Substitutions in an antibody Fv against an S1 motif protein

The target was an S1 motif domain-containing protein from Actinomycetes, possibly a single domain of it.

Target sequence: MSWTEFENTHTVGDIIEGVVAGTVPFGSWVEYLGVTGLVYQRQLPVGTTVSVRITNIDQDRQRFSLQEL

The site was a patch of strands and loops, and the binder was an antibody Fv.

Starting sequences: VH: QVQLVQSGAEVKKPGASVKVSCRASGYTVTEGIISWVRQAPGQGLEWMGWIDPKHGIIDYSQKLQGRVTMTTDTSTNTVYMELRTLQSDDTAVYYCARDSVGKNSSGTEYLEAVWGQGTTVTVSS VL: DVVMTQSPLSLPVTLGQPASISCRSSQSLVYSGGDTYLNWFQQGPGQSPRRLIYKVSNRASGVPDRFSGSGSGTDFTLKISRVEAEDVGVYYCMQQNGWDQTFGGGTKVEIK

The two are predicted to dock like this:
Amino acid sequence: MSWTEFENTHTVGDIIEGVVAGTVPFGSWVEYLGVTGLVYQRQLPVGTTVSVRITNIDQDRQRFSLQEL
Amino acid sequence: QVQLVQSGAEVKKPGASVKVSCRASGYTVTEGIISWVRQAPGQGLEWMGWIDPKHGIIDYSQKLQGRVTMTTDTSTNTVYMELRTLQSDDTAVYYCARDSVGKNSSGTEYLEAVWGQGTTVTVSS
Amino acid sequence: DVVMTQSPLSLPVTLGQPASISCRSSQSLVYSGGDTYLNWFQQGPGQSPRRLIYKVSNRASGVPDRFSGSGSGTDFTLKISRVEAEDVGVYYCMQQNGWDQTFGGGTKVEIK
């Protein structure tokens, strides 16, 4: 999925299912259909499938943030 | 023995570019993010951006967006920061820093952090 | 854009006495069920910075237990229970809540 497809088909509040692709000191990378968002609540186990809510989409910087349910 | 060793001091004229290298040893550069922070003479720390080489994710500070590029060369275990269209107020010490999340044997998370020695960039006419 | 404001800007202390440094963010750093990514850094004279505290109150590896962090929401504090000569330098708070990092302006700790 391209970024353009993602931003045209998703909005803040949507629930998606993604896979934890890695951790950083300020959260976790969650991969969803070829786009990657940031869960900033905590470091999640890599390889885990998680249900997350989109909390922010930044179109100018092509990034989005997530909250674990 | 994790280390970050940066390239040497640079003197540049306004309008030029500088490319500072940050070579990792004791770990593979794709294991963790690298942040770039600069400090003008007598001033505080200013975040420039970070790169996650493993996941190909980069974030630049809004102030520097469009002038800064961060890249990775995995064959030399090195991250680069290039700052373009230099002005005199870009005179600073430029630091790279690695942060990574680890876990101890009880599963408690901890932060591993290492800073490079800094690279002085002087922009003068 | 999160702004981090430190006070005081300069903090002269007597050796062996406590020191307290305040950091305030322009936005709450609290997330439901999550961590608060508020950090403290120390920079000695002529040295690279080093991380002292992460996630508000956790000491980084090798940091003495005389350093402690506390706070929540918008107000955070770094305390040094007994200042030693090696603690001279500039202290910075930094937030990483989300994508961008923001440093405070710094607090210079000096022995008087």

Numbering runs sequentially along each chain. Antibody residues are always marked heavy or light; unmarked residues belong to the target. The site included a hydrophobic stretch from Val24 to Phe26, nearby Trp29, a largely polar segment from Tyr40 to Gln43, and the basic pair Arg61 and Arg63. Each mutant was built on, and compared with, the best design so far, called the template. All structures and binding effects were computed, and only experiments could confirm them.

1. Heavy D99N with light D100L made predicted binding far weaker. Light Asp100, in CDR-L3, had formed salt bridges with Arg61 and Arg63, whereas the uncharged leucine only grazed Arg63. Heavy position 99, in CDR-H3, also loosened against Pro25. The lost charge pairing was a plausible cause, though both substitutions could have contributed.

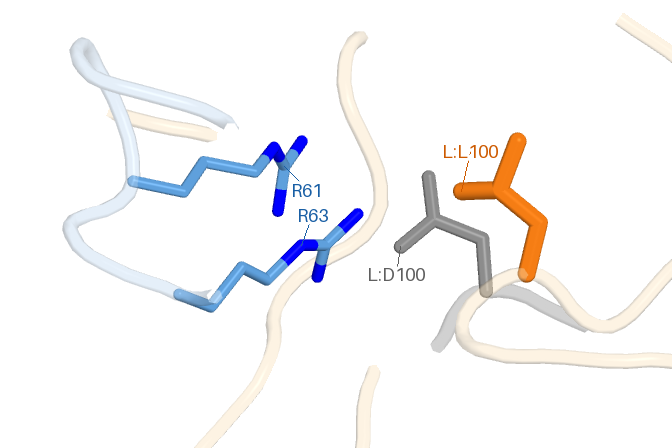
Light D100L beside Arg61 and Arg63, with the old side chain gray, the new one orange and target residues blue. Here and below, any dashes link polar atoms that lie close in one sampled model; the text goes by what most predictions agree on, which may be fewer bonds.

2. The mutant carrying heavy D52P and D59Y underperformed badly in silico. In CDR-H2, heavy Asp52 had hydrogen-bonded to Trp29, and heavy Asp59 had paired with both arginines. The mutant could not be placed reliably, so its contacts were unknown, but neither proline nor tyrosine supplied the carboxylate behind those interactions.

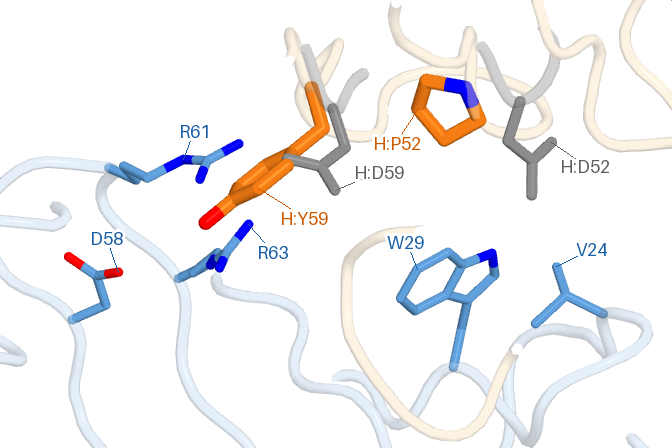
Heavy D52P and D59Y, laid onto the template's pose, near Trp29, Arg61 and Arg63.

3. Heavy E109N with light Y37L improved predicted binding. Heavy position 109, in CDR-H3, lay against Gln43 before and after. In CDR-L1, light Tyr37 had touched Pro25 and Phe26 and hydrogen-bonded to Gln43 and the Tyr40 backbone; leucine simply rested on Gln41. Light Tyr31 gained contact with Gln41, and light Trp99 with Tyr40. Removing the ring may have let the light chain settle differently, although its effect was not isolated. This mutant became the template.

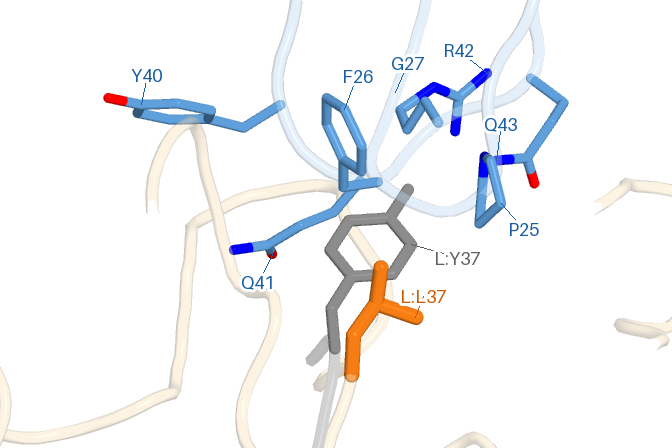
Light Y37L among Pro25, Phe26, Tyr40, Gln41 and Gln43.

4. Predicted binding was reduced by heavy L111I and light L37F. Heavy position 111, in CDR-H3, stayed on Pro25. Light Phe37 reached Pro25, Phe26 and Gln43 as well as Gln41, so broader contact did not bring a better result. Either the restored ring or the beta-branched isoleucine may have fitted awkwardly.

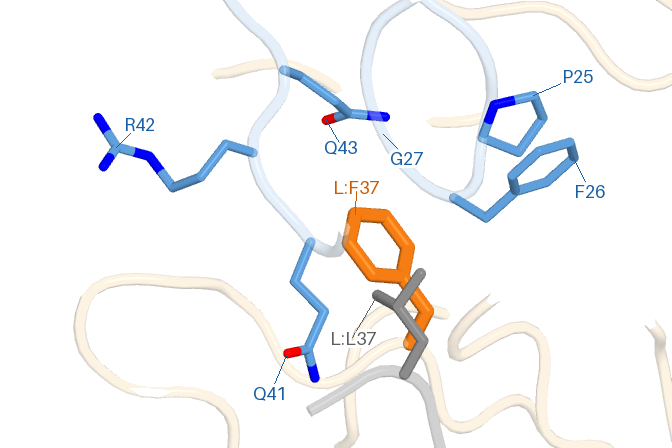
Light L37F with Pro25, Phe26, Gln41 and Gln43.

5. With light L37M and N97F, predicted binding was stronger. Light Met37 kept the leucine's contact with Gln41. In CDR-L3, light Asn97 had also lain against Gln41, and phenylalanine extended that contact to Tyr40. Aromatic packing and the flexibility of methionine may each have helped. Both substitutions were carried into the template.

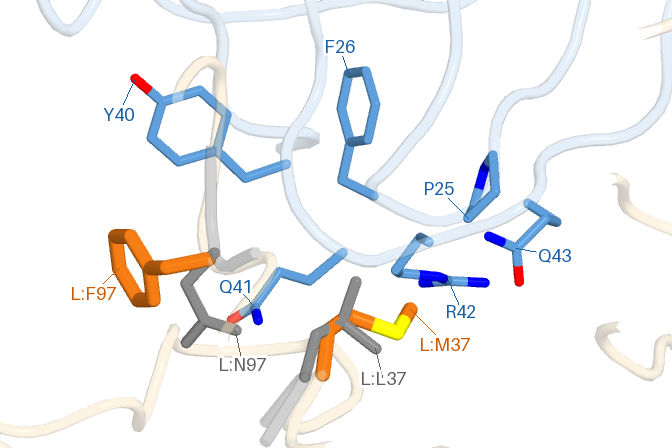
Light L37M and N97F near Tyr40 and Gln41.

6. Heavy H55M and light G33W left predicted binding essentially unchanged. In CDR-H2, methionine preserved the histidine's packing on Ala21 and Trp29 but lost its hydrogen bond to the Ala21 backbone. In CDR-L1, light Gly33 had only brushed Arg42, while light Trp33 bonded to it through its own backbone. The effects may have been small or offsetting, and the template was retained.

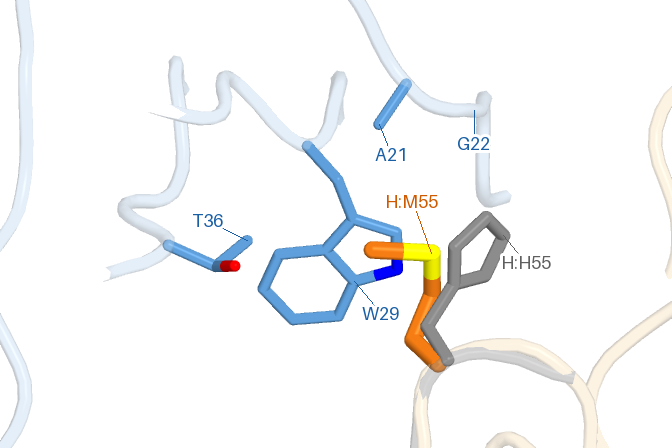
Heavy H55M beside Ala21, Trp29 and Thr36.

7. Combining heavy L111F with light Q101H gave a mutant that outperformed the template in silico. Heavy Leu111 had covered Pro25, and phenylalanine reached Gln43 too. In CDR-L3, light His101 rested on Phe26, which glutamine had scarcely reached. Light Met37 also gained a backbone hydrogen bond to Gln41. The new rings plausibly enclosed the Pro25–Phe26 loop more fully, and the pair entered the template together.

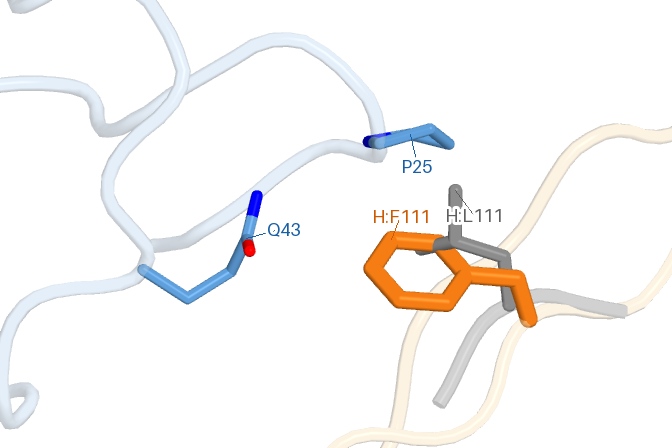
Heavy L111F with Pro25 and Gln43.

8. Predicted binding was greatly reduced with heavy I57E and D59R. In CDR-H2, heavy Ile57 had lain on Trp29 and Thr36; glutamate kept Trp29, left Thr36 and formed a salt bridge with Arg63. Heavy Arg59, however, found no stable partner, and light Asp100 lost its salt bridges as well. A positive charge facing the target's arginines probably disturbed the whole cluster.

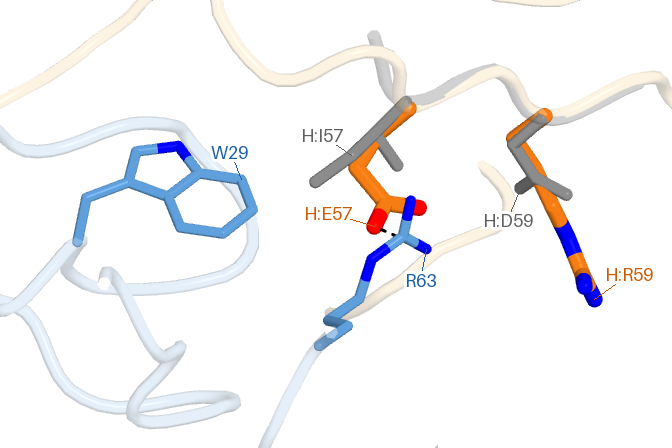
Heavy I57E and D59R near Trp29 and Arg63, with the template laid onto the mutant's pose.

9. Heavy D52S with light Y31N made predicted binding much weaker. The shorter serine lost the hydrogen bond to Trp29, and heavy His55 lost its bond to Ala21. In CDR-L1, light Tyr31 had spanned Gln41 and Arg42, whereas asparagine engaged only Gln41, adding a bond to its backbone. Both replacements of heavy Asp52 had now accompanied large losses, suggesting that it anchored CDR-H2, though neither was tested alone.

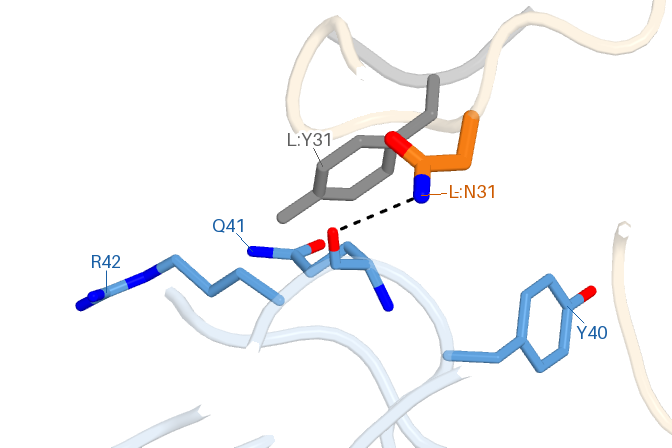
Light Y31N beside Tyr40, Gln41 and Arg42.

10. Light D35R and F97L made no clear difference to predicted binding. Light position 35, in CDR-L1, only skimmed Gln41 with either charge. Light Leu97 gave up packing on Gln41 but kept the Tyr40 contact and its own backbone hydrogen bond to Gln41. A nonaromatic hydrophobic side chain therefore seemed adequate here. The template stayed as it was.

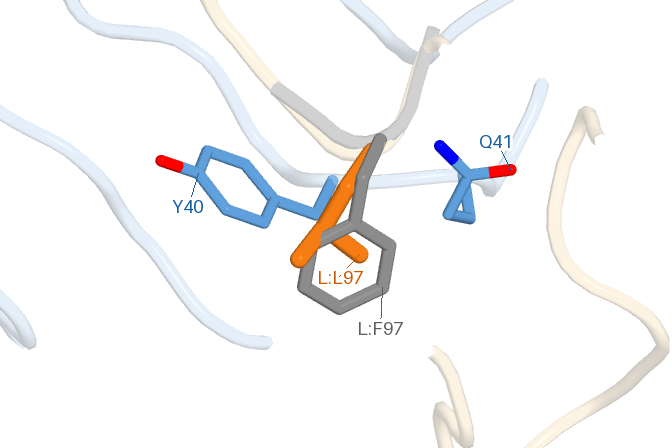
Light F97L with Tyr40 and Gln41.

11. For heavy F111Y with light D35S, predicted binding was about the same. Tyrosine covered Pro25 and Gln43 as phenylalanine had, and added a hydrogen bond to Gln43. That bond may merely have replaced one with water. Light position 35 again remained at the margin, and neither substitution was adopted.

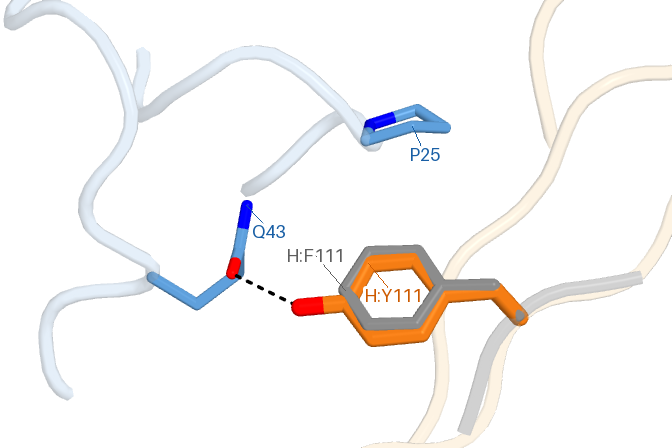
Heavy F111Y beside Pro25 and Gln43.

12. The mutant with heavy S100T and light D100E roughly matched the template in silico. Heavy position 100, in CDR-H3, hardly met Pro25 in either form. Light Glu100 preserved the salt bridges to Arg61 and Arg63, suggesting that negative charge mattered more than exact length. The template was kept.

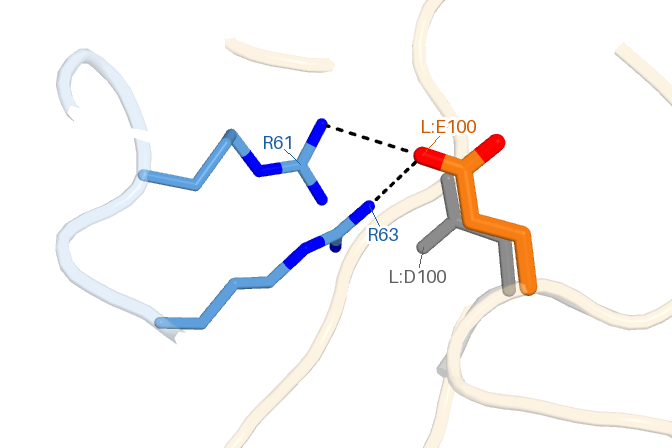
Light D100E with Arg61 and Arg63.

13. Light Q96I and G98I, both in CDR-L3, sharply reduced predicted binding. Light Gln96 had made a backbone hydrogen bond to Gln41; isoleucine lost it and leaned on Pro25. Light Gly98 had sat just within reach of Phe26, Leu38 and Tyr40, and its replacement pressed on Tyr40. Light Met37 also lost its bond to Gln41. The branched side chains may have crowded or reshaped the loop.

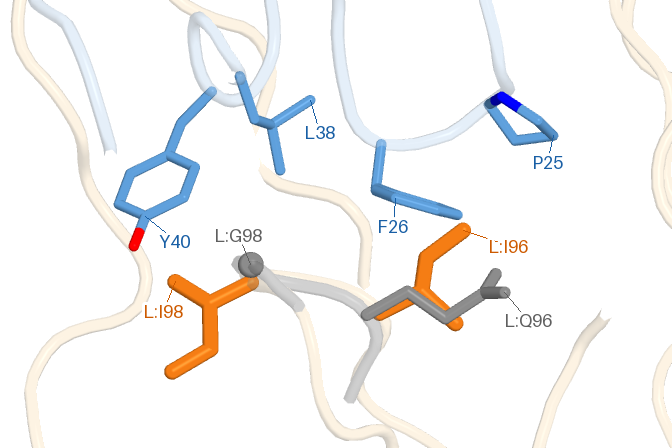
Light Q96I and G98I among Pro25, Phe26, Leu38 and Tyr40.

14. With heavy F111L and light D100A, the mutant underperformed in silico. Returning to leucine kept Pro25 but gave up Gln43, and light Ala100 made no lasting contact in place of the salt bridges. The result fitted a preference for both the ring and the acid, without separating their contributions.

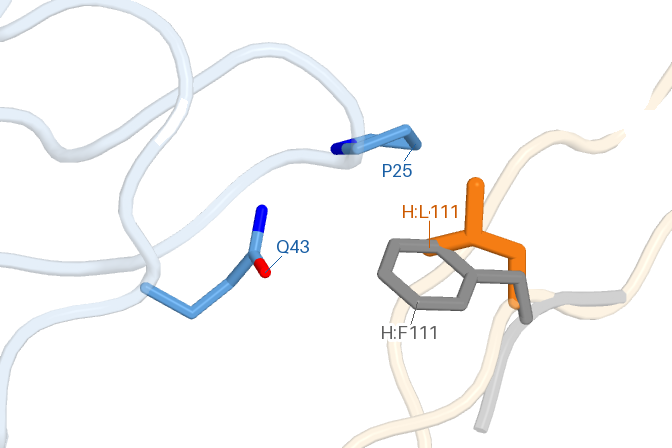
Heavy F111L near Pro25 and Gln43.

15. Predicted binding was far weaker after heavy I57M and light W99A. Methionine retained the isoleucine's contacts with Trp29 and Thr36. Light Trp99, in CDR-L3, had packed against Trp29, Leu38, Tyr40 and Arg63 while hydrogen-bonding to Ser65; alanine only grazed Tyr40 and Arg63. Losing the indole, with its broad face and hydrogen-bond donor, was the likelier explanation.

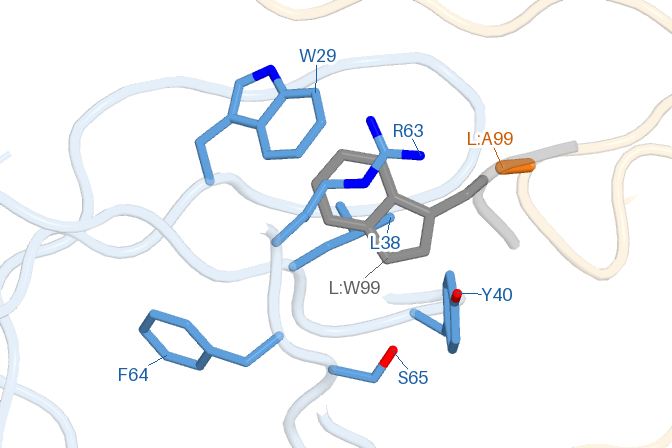
Light W99A among Trp29, Leu38, Tyr40, Arg63 and Ser65.

16. Heavy D99N and V101T reduced predicted binding. In CDR-H3, heavy Val101 had contacted Thr23, Val24, Pro25 and Gln43, but the more polar threonine kept only Pro25. Heavy Asn99 again drew back from Pro25, and heavy Asn109 and Phe111 lost Gln43. The loop appeared to have loosened, through either substitution or both.

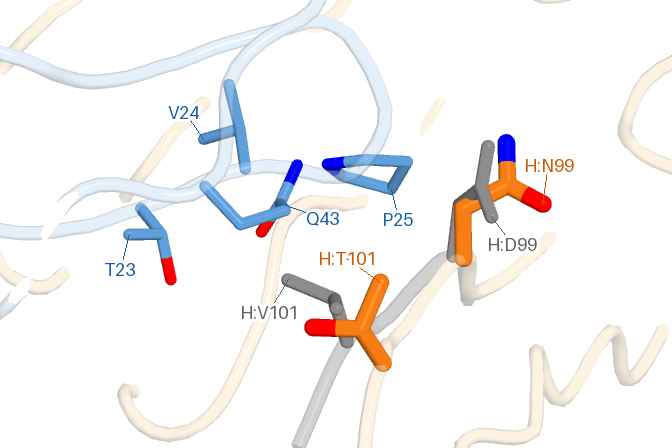
Heavy D99N and V101T with Thr23, Val24, Pro25 and Gln43.

17. Light Y31E together with G98D gave weaker predicted binding. Light Glu31 left Arg42, kept Gln41, and reached Tyr40 and Gln67, hydrogen-bonding to the latter. Light Asp98 settled against Tyr40, while light Trp99 lost that contact. Neither acid formed a salt bridge, and, as with isoleucine, a side chain at light position 98 may have intruded on limited space.

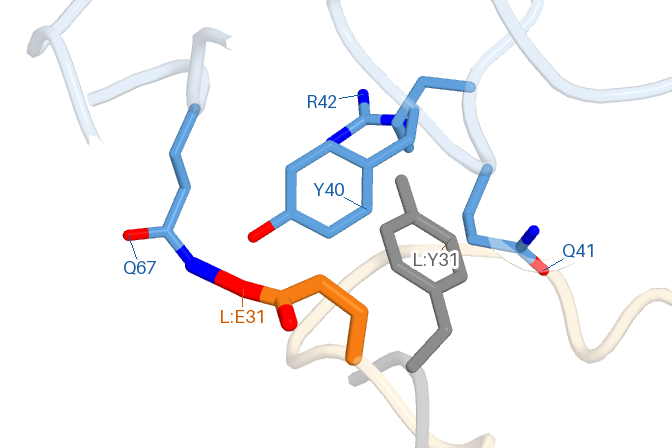
Light Y31E near Tyr40, Gln41, Arg42 and Gln67.

18. The mutant bearing heavy H55V and D59Y underperformed the template in silico. Valine kept Trp29 but lost both the packing and the hydrogen bond at Ala21. Heavy Tyr59 lay against both arginines and hydrogen-bonded to Arg61, yet the salt bridges from this position and from light Asp100 disappeared. Neutral contacts apparently substituted poorly for charge pairing, though valine's short reach may also have mattered.

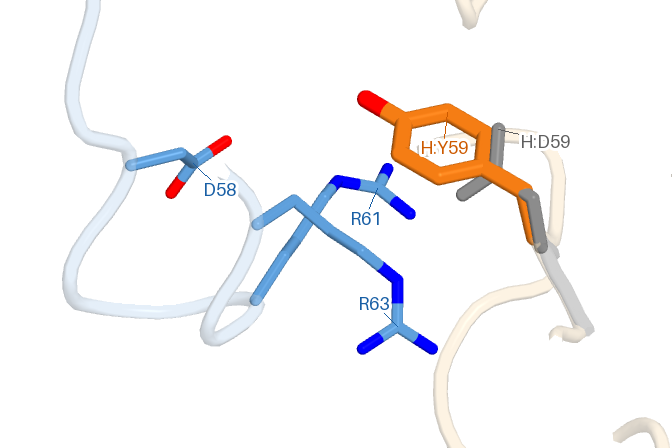
Heavy D59Y beside Arg61 and Arg63.

The best design overall was mutant 7, carrying heavy E109N and L111F and light Y37M, N97F and Q101H. Its predicted binding was far stronger than that of the starting antibody, and its interface was modelled with confidence.

Final sequences: VH: QVQLVQSGAEVKKPGASVKVSCRASGYTVTEGIISWVRQAPGQGLEWMGWIDPKHGIIDYSQKLQGRVTMTTDTSTNTVYMELRTLQSDDTAVYYCARDSVGKNSSGTNYFEAVWGQGTTVTVSS VL: DVVMTQSPLSLPVTLGQPASISCRSSQSLVYSGGDTMLNWFQQGPGQSPRRLIYKVSNRASGVPDRFSGSGSGTDFTLKISRVEAEDVGVYYCMQQFGWDHTFGGGTKVEIK

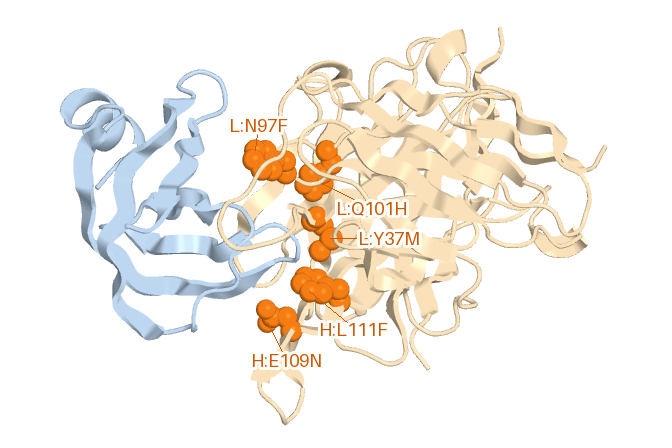
The final complex, with the target pale blue, the binder pale orange and side chains that differ from the start as orange spheres.

Because substitutions came in pairs, the preferences at individual positions remained inferences. The predictions favored acids at heavy 59 and light 100 opposite Arg61 and Arg63, with glutamate also acceptable at light 100. They favored the indole of light Trp99 across Trp29, Leu38 and Tyr40, and heavy Asp52 bonded to Trp29, flanked by histidine or methionine at heavy 55 and hydrophobic heavy Ile57.

Around Pro25 and Phe26, the favored set was heavy Asp99 and Val101, phenylalanine or tyrosine at heavy 111, and light His101. Along Tyr40 to Arg42, it was light Tyr31, a nonaromatic hydrophobic residue at light 37, and phenylalanine or leucine at light 97, with backbone hydrogen bonds to Gln41 from light 37, 96 and 97. Light 35 tolerated varied chemistry.

The predictions argued against neutralizing or reversing the charges facing the arginines, shrinking light Trp99, replacing heavy Asp52, and putting a side chain in place of light Gly98. Extra contacts alone did not reliably improve predicted binding.